The surface this binder covers on the heavy-metal-associated domain-containing protein from Acidobacteriota centers on a helix studded with acidic side chains. It also takes in the cysteine-bearing loop that leads into the helix and a polar strand alongside. Domains of this family typically bind metal ions through a pair of cysteines. No laboratory measurement enters this account: structures and binding effects alike are computational predictions.

Target sequence: MKAELNISGMHCESCAADIQETLAETAGVSYAQVSYNDRQAIVDFDENTVQQATILKKIQDLGYTATIAGELQSGVGA

The binder is an antibody Fv, its heavy chain written HC and its light chain LC, with residues numbered sequentially along each chain.

Starting binder sequence: VH: EVQLVESGGGVVQPGGSLRLSCAASGFTFDDKPMSWIRQAPGKGLEWVSGINHNGIKIYYRDSVKGRFTISRDNSRKTLYLQMNSLRAEDTAVYYCARSLVEGTTRTLFDYWGQGTTVTVSS VL: DIVMTQTPLSLPVTPGEPASISCRSNQDLTNKNGVNLLEWYLQKPGQSPRLLIYKASNRFSGVPDRFSGSGAGTDFTLRISRVEAEDVGVYYCMQALKRPYTFGQGTKVDIK

Computed backbone of the complex, before any changes:
């Protein structure tokens, strides 16, 4: 499953690096890219291993706000 | 110009304490992760401890955990290392190093101080 | 801890000739995003270390283009295409994948 997130509260590249590291360490996350300049994250995850809400909570726990910009479920009906 | 200046080194007996300081200038200190890296006489480099830009994430190598405390004061642009229960194997030049954050990479120690010498001997 | 092993430990060189330093890790240094988190540092005599290469092959700003890094996974190489007298010093590889970050033993490059 792929999620595109809007992230607010980042004020430097170190903020984006912290978020990206935390997501990359999360079981079930296969890909994480956080852009400070775009205020965005792209996250590929296995929804049988980790829930989208858990991903958002991990970003919140670092002190940022994350909202869904878009998501796709490959080959699966909603 | 970026400058990092360590101080607080000295000669101390085993079991003693020292507090190292690293004064930073010429960059936005509170945007950068920082580390302490040491080098024993005639030996290689050894990463000791790191701290993220706002002080929330702190890391130590196992051999110093519980004895050393890394901290930073962003208003004073200063990195600290409190070293307690010092041992002979802690004898080294201690460098503070700035991390440049680039993409996923959080090390990139692009600036190092000149180092401060800690000698633990009786 | 990830163990980094450098070879050779001592490398006498003749100016103008190429030089190569090998760095091996006991673990794959590729992160989840496919990036090899391996860095190279040079410590010239009497100086603090300086960053040369990051992400295995990216030359840091201000580093001469005679320095290049290559490799992936567990095997990495630093190459100096034409050694100059100012290149003497101790070269360290460092893995940046997992804390504690760990350095190789160092390779002392010296003029023959």
């Amino acid at each position: 499953m792929k999620a595109e997130l809007n992230i607010s509260g980042m004020h430097c590249e170190s903020c984006a690096a912290d978020i990206q590291e935390t997501l990359a360490e999360t079981a079930g996350v296969s890909y994480a890219q956080v852009s400070y300049n775009d205020r965005q994250a792209i996250v590929d995850f296995d929804e049988n291993t980790v829930q989208q809400a858990t991903i958002l909570k991990k970003i919140q726990d670092l002190g940022y706000t994350a909202t869904i910009a878009g998501e796709l479920q490959s080959g699966v009906g909603a | 110009e970026v400058q990092l200046v360590e101080s607080g080194g000295g000669v101390v007996q085993p079991g003693g304490s020292l507090r190292l300081s690293c004064a930073a200038s010429g960059f936005t200190f509170d945007d950068k992760p920082m580390s302490w890296i040491r080098q024993a006489p005639g030996k290689g480099l050894e990463w000791v401890s790191g701290i993220n830009h706002n002080g929330i994430k702190i890391y130590y190598r196992d051999s110093v955990k519980g004895r050393f405390t890394i901290s930073r004061d962003n208003s004073r642009k200063t990195l600290y290392l409190q070293m307690n229960s010092l041992r002979a194997e802690d004898t080294a030049v201690y460098y503070c190093a700035r991390s440049l954050v680039e993409g996923t990479t959080r090390t990139l120690f692009d600036y190092w101080g000149q180092g401060t010498t800690v000698t633990v001997s009786s | 801890d990830i163990v980094m092993t450098q070879t050779p430990l001592s490398l006498p060189v003749t100016p103008g000739e190429p030089a190569s330093i090998s760095c091996r890790s006991n673990q794959d240094l590729t992160n989840k995003n496919g990036v090899n988190l391996l860095e190279w540092y040079l410590q010239k005599p009497g100086q603090s270390p300086r960053l040369l290469i990051y992400k295995a092959s990216n030359r840091f700003s201000g580093v001469p283009d005679r320095f290049s890094g290559s490799g992936a996974g567990t095997d990495f190489t630093l190459r100096i295409s034409r050694v100059e007298a100012e290149d003497v010093g101790v070269y360290y590889c460092m893995q940046a994948l997992k804390r504690p970050y760990t350095f190789g033993q160092g390779t002392k490059v010296d003029i023959k």

In this first template, HC D31, H53 and V101 sit against target residues C12 to C15 at the start of the helix. HC N52, K57 and R106 reach the acidic stretch at D18 and E21, where LC R99 also forms a salt bridge. HC T104 lies on target Q20, and LC K32 bonds to the backbone of A24 and V29.

The first candidate carries two HC edits, K to Q at position 57 in CDR-H2 and R to F at position 106 in CDR-H3. K57 forms a salt bridge with target E21 and a hydrogen bond to T22; R106 packs against A17 and D18 and forms salt bridges with D18 and E21. The pair is predicted to weaken binding, and the template stands. The model settles on no dependable placement for either new residue. Both edits remove positive charge facing target acids, a likely reason for the loss.

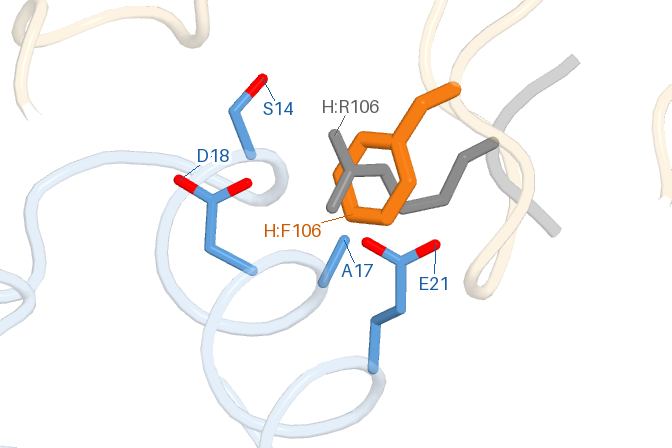
HC R106F with target residues S14, A17, D18 and E21; the old side chain is gray, the new one orange and the target blue. Only one of the repeated predictions is pictured each time, with dashes for its possible hydrogen bonds; a bond that most other predictions lack is treated as absent in the text.

The next candidate changes only HC position 57, K to E, replacing the same salt bridge to E21 and hydrogen bond to T22. This edit alone is expected to reduce affinity, so the template is kept. The pose is again uncertain, but an acid placed near target E21 probably meets repulsion where lysine found attraction.

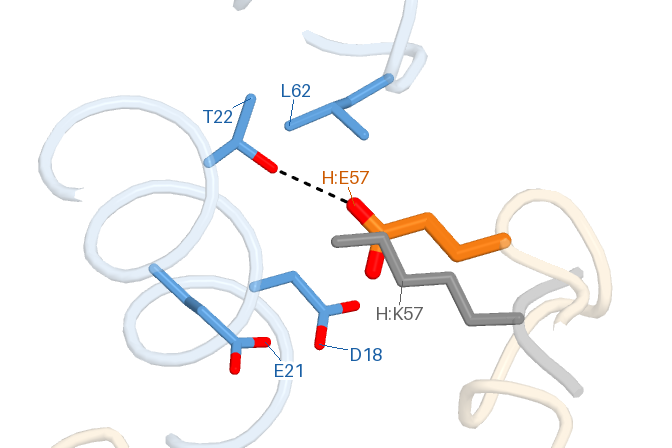
HC K57E near target residues D18, E21, T22 and L62.

Two HC edits follow: H to G at position 53 in CDR-H2, where histidine packs on target S14 and C15, and R to D at position 106, which holds the contacts to A17, D18 and E21. Predicted affinity is essentially unchanged, and neither edit is carried forward. G53 makes no lasting contact, and D106 brings a negative charge close to E21. Elsewhere, HC D31 bonds to H11, N54 to the backbone of L62, and K57 packs on D18; these gains may offset the losses.

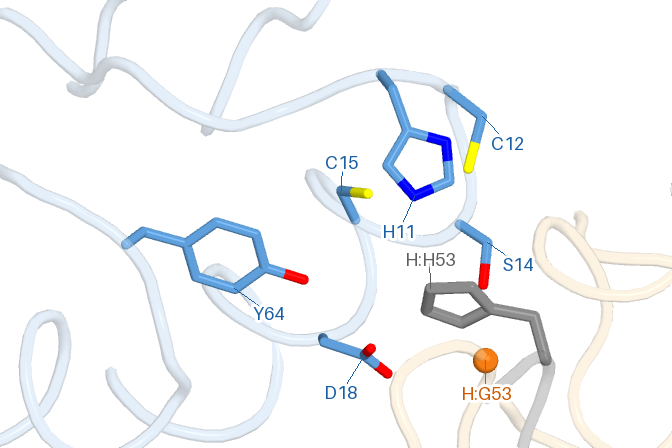
HC H53G near target residues H11, C12, S14, C15, D18 and Y64.

Another candidate combines K to L at HC position 32, P to L at HC 33, R to K at HC 106 and N to T at LC 33. The first two residues, in CDR-H1, only graze target S14; LC N33, in CDR-L1, grazes Y31; R106 again anchors to D18 and E21. Binding is predicted to stay level, and the template does not change. K106 keeps both salt bridges and its packing on A17, as expected of another long, positive side chain. The remaining edits alter little directly, while HC T104 and LC R99 pick up extra contacts with Q20 and E25.

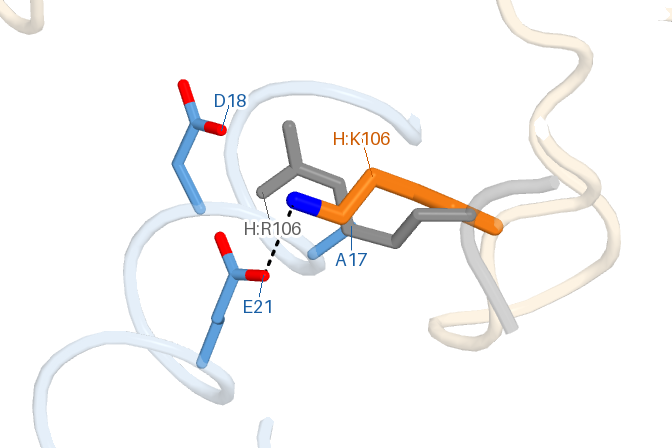
HC R106K near target residues A17, D18 and E21.

R to W at HC position 106 is next tried with N to P at LC position 33. The arginine's salt bridges and the asparagine's light touch on target Y31 are what the edits replace. No clear change in affinity is expected, and the template remains. W106 keeps a hydrogen bond to D18 but no salt bridge, and P33 has no stable contact. The surviving polar contact may soften the loss of charge, though it does not fully explain the level result.

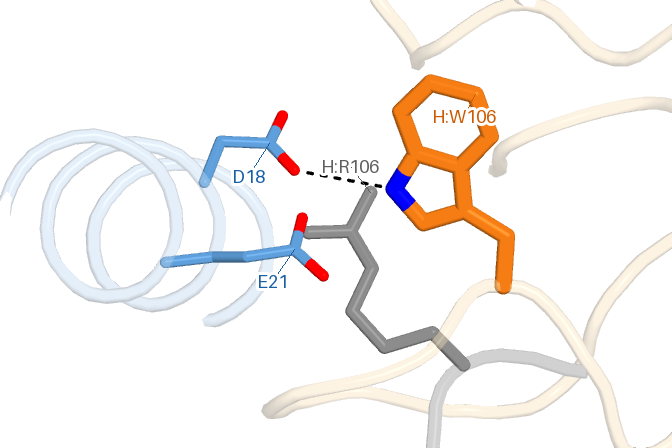
HC R106W near target residues D18 and E21, with the old binder laid onto the new pose.

The same R to W edit at HC position 106 now comes with K to E at HC position 57. Together they replace the two heavy-chain residues that form salt bridges with target E21. Binding is predicted to weaken, and both edits are dropped. Neither new residue is placed with confidence. Swapping two positive charges for one negative and one neutral side chain probably suits this acidic patch poorly.

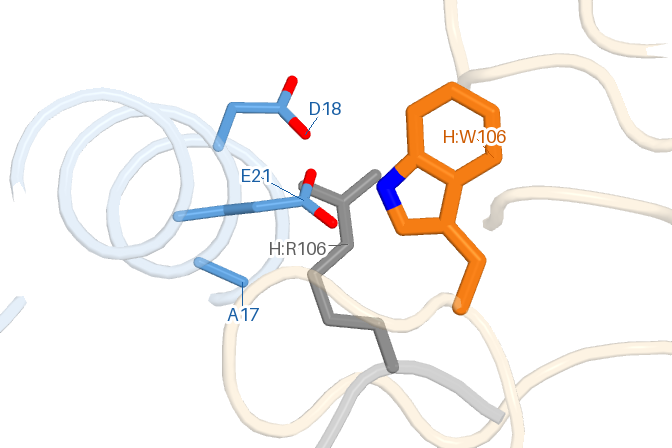
HC R106W near target residues A17, D18 and E21, with the variant laid onto the earlier design's pose.

A single edit in CDR-H3 follows, T to G at HC position 104, where threonine packs on target Q20. It is predicted to strengthen binding and becomes part of the new template. G104 lies lightly against E13, A17, Q20 and V34, and LC N33 gains a hydrogen bond to Q33, while HC R106 loses its packing on D18. The likely reason is size: with no side chain, glycine may let the loop fit more comfortably.

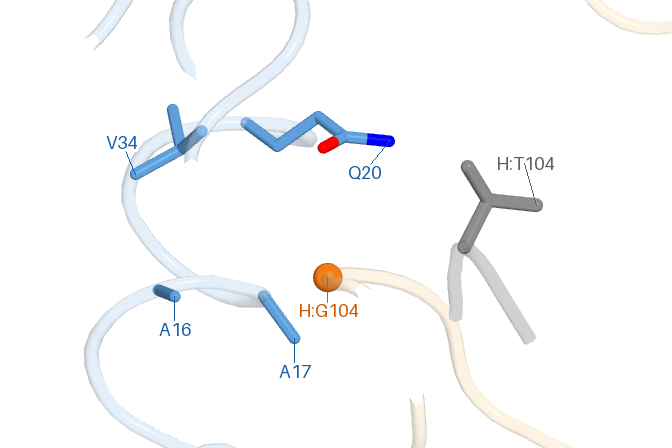
HC T104G near target residues A16, A17, Q20 and V34, with the old binder laid onto the new pose.

On this template, four HC edits are combined: H to T at position 53, V to N at 101, E to N at 102 and R to K at 106. H53 packs on target S14 and C15 and bonds to D18; V101 packs on E13 and S14; E102 has no stable contact; R106 bridges to D18 and E21. The set is expected to reduce affinity, and the template stays. T53 and N101 make only light contact, and K106 keeps D18 but loses E21. New contacts around L62 do not make up for this. Smaller or more polar side chains probably fill the helix start less well, though no single edit can be blamed.

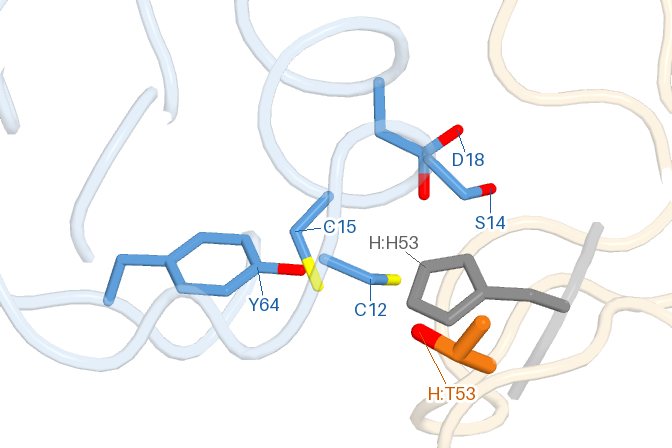
HC H53T near target residues C12, S14, C15, D18 and Y64.

The next set is G to R at HC position 103, T to S at HC 105, K to T at LC 32 and R to K at LC 99. G103 makes a backbone hydrogen bond to target Q33, T105 lightly touches A17 and Q20, LC K32 bonds to the backbone of A24 and V29, and LC R99 bridges to E21. Binding is predicted to weaken, so none is kept. K99 preserves its salt bridge, but R103 and T32 make only light contact, and S105 makes none. Lost hydrogen bonds are a plausible cause, shared among the edits.

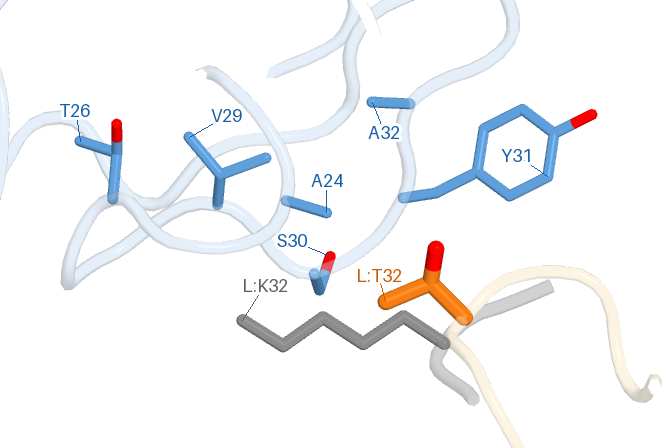
LC K32T near target residues A24, T26, V29, S30, Y31 and A32.

Then come N to D at HC position 54, V to A at HC 101, G to D at HC 104 and N to T at LC 33. N54 barely reaches target Y64, V101 packs on E13 and S14, G104 lies close to the helix, and LC N33 bonds to Q33 and the backbone of A32. A large loss of affinity is expected, and the template is unchanged. No new residue has a dependable placement. Two added acids facing an acidic surface probably contribute, but the edits cannot be separated.

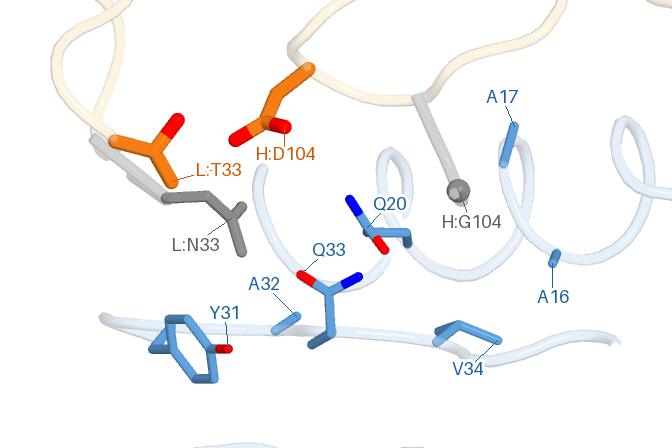
LC N33T and HC G104D near target residues A16, A17, Q20, Y31, A32, Q33 and V34.

N to L at HC position 52, G to S at HC 104, R to K at HC 106 and R to S at LC 99 are tested together. N52 bonds to target D18, G104 sits near Q20, and both arginines form salt bridges with E21. This candidate, too, is predicted to bind far more weakly, leaving the template in place. The pose is unreliable throughout. Losing the polar N52 and the charged R99 probably costs attraction to the acids, with the share of each edit unknown.

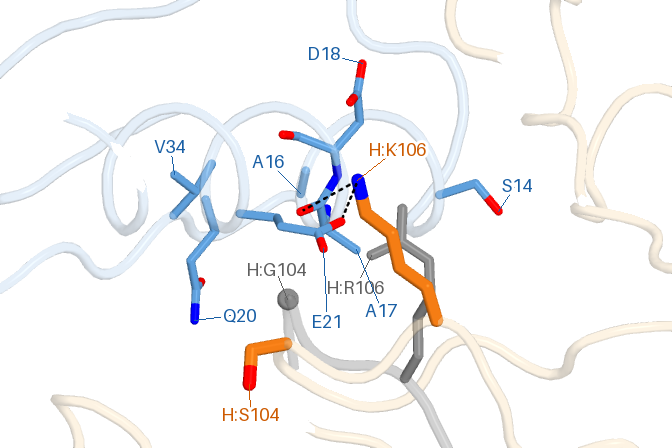
HC R106K and G104S near target residues S14, A16, A17, D18, Q20, E21 and V34.

Two neighbors in CDR-H2 change next: I to H at HC position 56 and K to L at HC position 57. I56 only skims target L62, and in this template K57 holds a hydrogen bond to T22 rather than a salt bridge. The pair is predicted to strengthen binding, and both edits enter the template. L57 packs on D18 and L62, while H56 has no stable contact. A greasy side chain beside L62 probably suits that spot, though the pair was never split.

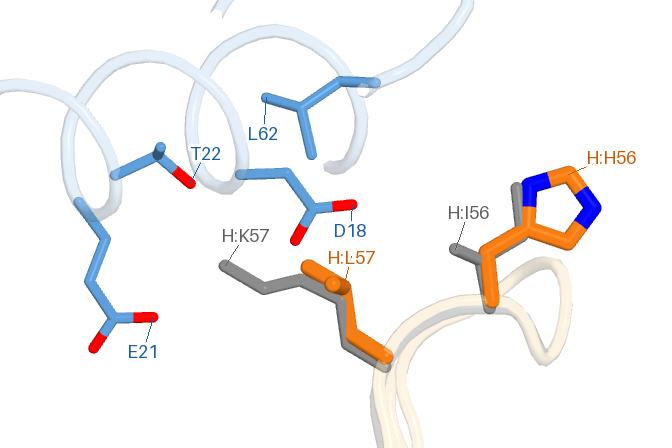
HC K57L and I56H near target residues D18, E21, T22 and L62.

G to R at HC position 103 returns, paired with R to K at HC position 106. G103 lightly touches target E13 and Q33, and R106 packs on A17 and bridges to D18 and E21. Predicted affinity holds steady, and the template is retained. K106 reproduces the arginine's contacts, while R103 reaches E13 through a backbone hydrogen bond, not through its charged side chain. That may be why the added charge brings no visible benefit.

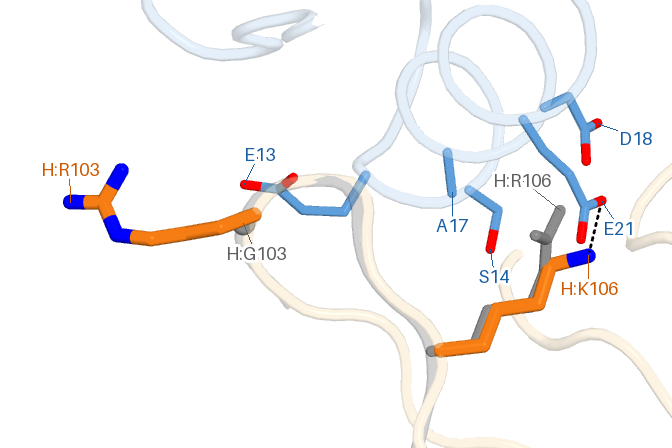
HC R106K and G103R near target residues E13, S14, A17, D18 and E21.

A further candidate joins N to L at HC position 54, R to K at HC 106, K to T at LC 32 and N to Q at LC 33. N54 grazes target Y64, R106 bridges to D18 and E21, LC K32 bonds to the backbone of A24 and V29, and LC N33 bonds to Q33 and the backbone of A32. The group is expected to enhance affinity, and all four edits are carried forward. K106 keeps only E21, and L54 still just grazes Y64. T32 packs on A24, S30 and Y31 and bonds to the backbone of A32; Q33 adds a hydrogen bond to Q20 and packing on Y31 and Q33. The longer amide of glutamine probably helps along this polar strand, although credit belongs to the group.

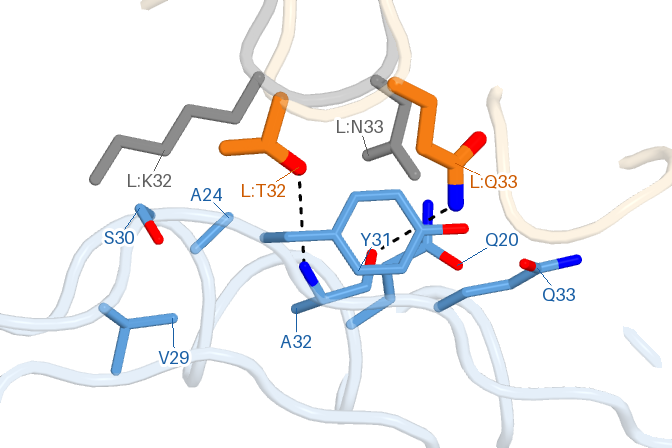
LC K32T and N33Q near target residues Q20, A24, V29, S30, Y31, A32 and Q33.

G to R at HC position 103 is next combined with F to A at LC position 60 in CDR-L2. G103 lightly touches target E13 and Q20, and F60 touches nothing steadily. Binding is predicted to be about the same, and the template stands. R103 makes the same light contacts, A60 makes none, and LC T32 loses its packing on A24. With so little altered at either site, a level result is unsurprising.

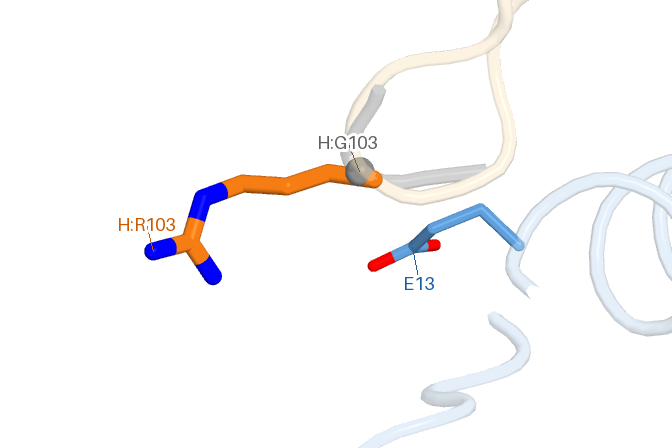
HC G103R near target residue E13.

Four HC edits come next: D to L at position 31, L to I at 57, V to F at 101 and G to K at 103. D31 packs on target C12 and makes a backbone hydrogen bond to S14; L57 packs on D18 and L62; V101 packs on E13, S14 and A17; G103 is a light contact. Affinity is expected to fall sharply, and the template is kept. L31 and I57 retain their contacts, but F101 only grazes E13 and S14, and the light chain loses several contacts. The bulkier phenylalanine may fit poorly, yet the contacts do not fully account for so large a drop.

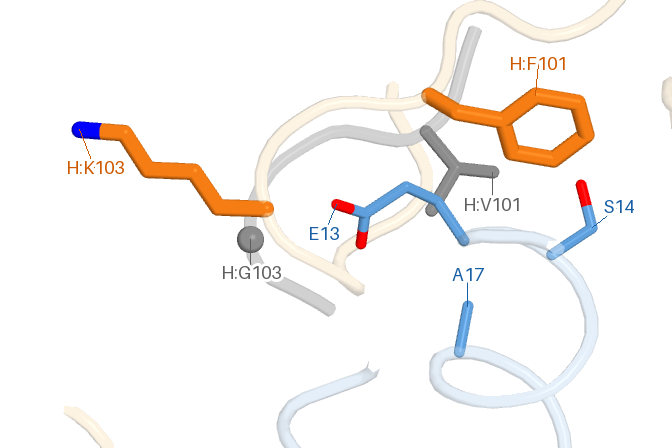
HC V101F and G103K near target residues E13, S14 and A17.

The last candidate reverses an earlier change, G to T at HC position 104, where glycine makes a backbone hydrogen bond to target Q20. On its own, this edit is predicted to weaken binding, and glycine stays. T104 keeps the same backbone bond, so the listed contacts do not explain the loss. The added bulk of the side chain is the likelier cause, in line with the gain when threonine was first removed.

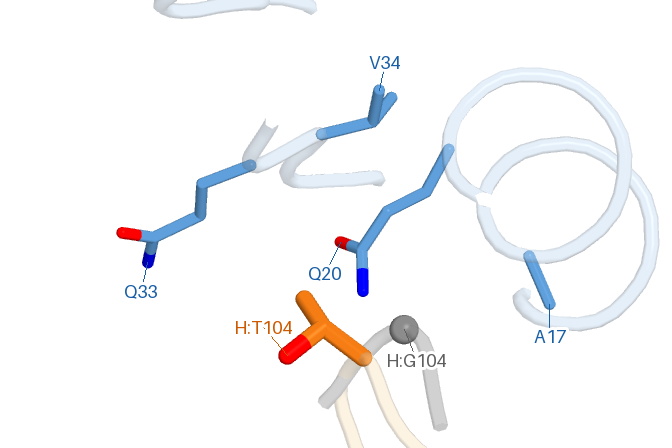
HC G104T near target residues A17, Q20, Q33 and V34.

The overall best is therefore the template that already held before the last three candidates. It differs from the start by HC N54L, I56H, K57L, T104G and R106K and LC K32T and N33Q, and its predicted binding is far stronger.

Final binder sequence: VH: EVQLVESGGGVVQPGGSLRLSCAASGFTFDDKPMSWIRQAPGKGLEWVSGINHLGHLIYYRDSVKGRFTISRDNSRKTLYLQMNSLRAEDTAVYYCARSLVEGGTKTLFDYWGQGTTVTVSS VL: DIVMTQTPLSLPVTPGEPASISCRSNQDLTNTQGVNLLEWYLQKPGQSPRLLIYKASNRFSGVPDRFSGSGAGTDFTLRISRVEAEDVGVYYCMQALKRPYTFGQGTKVDIK

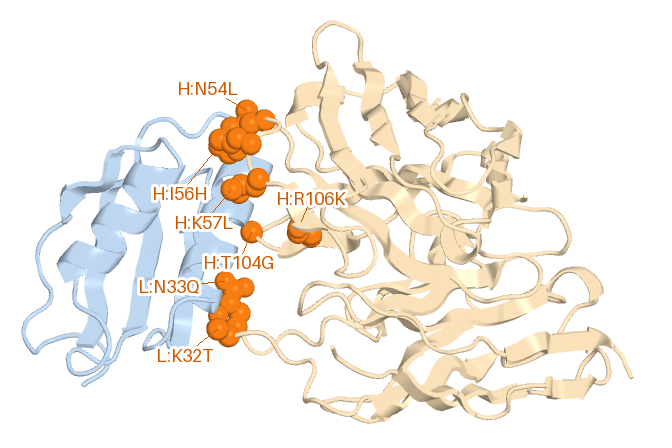
The whole final complex, with the target pale blue, the binder pale orange and the side chains that differ from the start as orange spheres.

The predictions favor a binder that meets this target's acidic helix with a close-fitting loop and a few well-placed charges. The clearest lesson is at HC position 104: glycine beats threonine in both directions when tested alone, and serine and aspartate appear only in groups that fare far worse. At HC 57, leucine against L62 belongs to an improving pair, whereas glutamate weakens predicted binding by itself and is best avoided.

A long basic residue at HC 106 suits D18 and E21, and lysine can stand in for arginine. This is a preference, not a strict need, since tryptophan and aspartate each come out level in company. LC 99 likewise favors a basic side chain for E21 and E25, though its replacements were tested only in losing groups. Extra positive charge at HC 103 earns nothing visible.

Near the start of the helix, HC D31, H53 and V101 are worth keeping, as is N52 beside D18. No replacement there improves the prediction, but none was tested alone. Along the strand, LC T32 and Q33 offer polar contacts to Y31, A32 and Q33. Their support comes from one successful group, and threonine at LC 32 also appears in a losing one, so its value probably depends on its neighbors.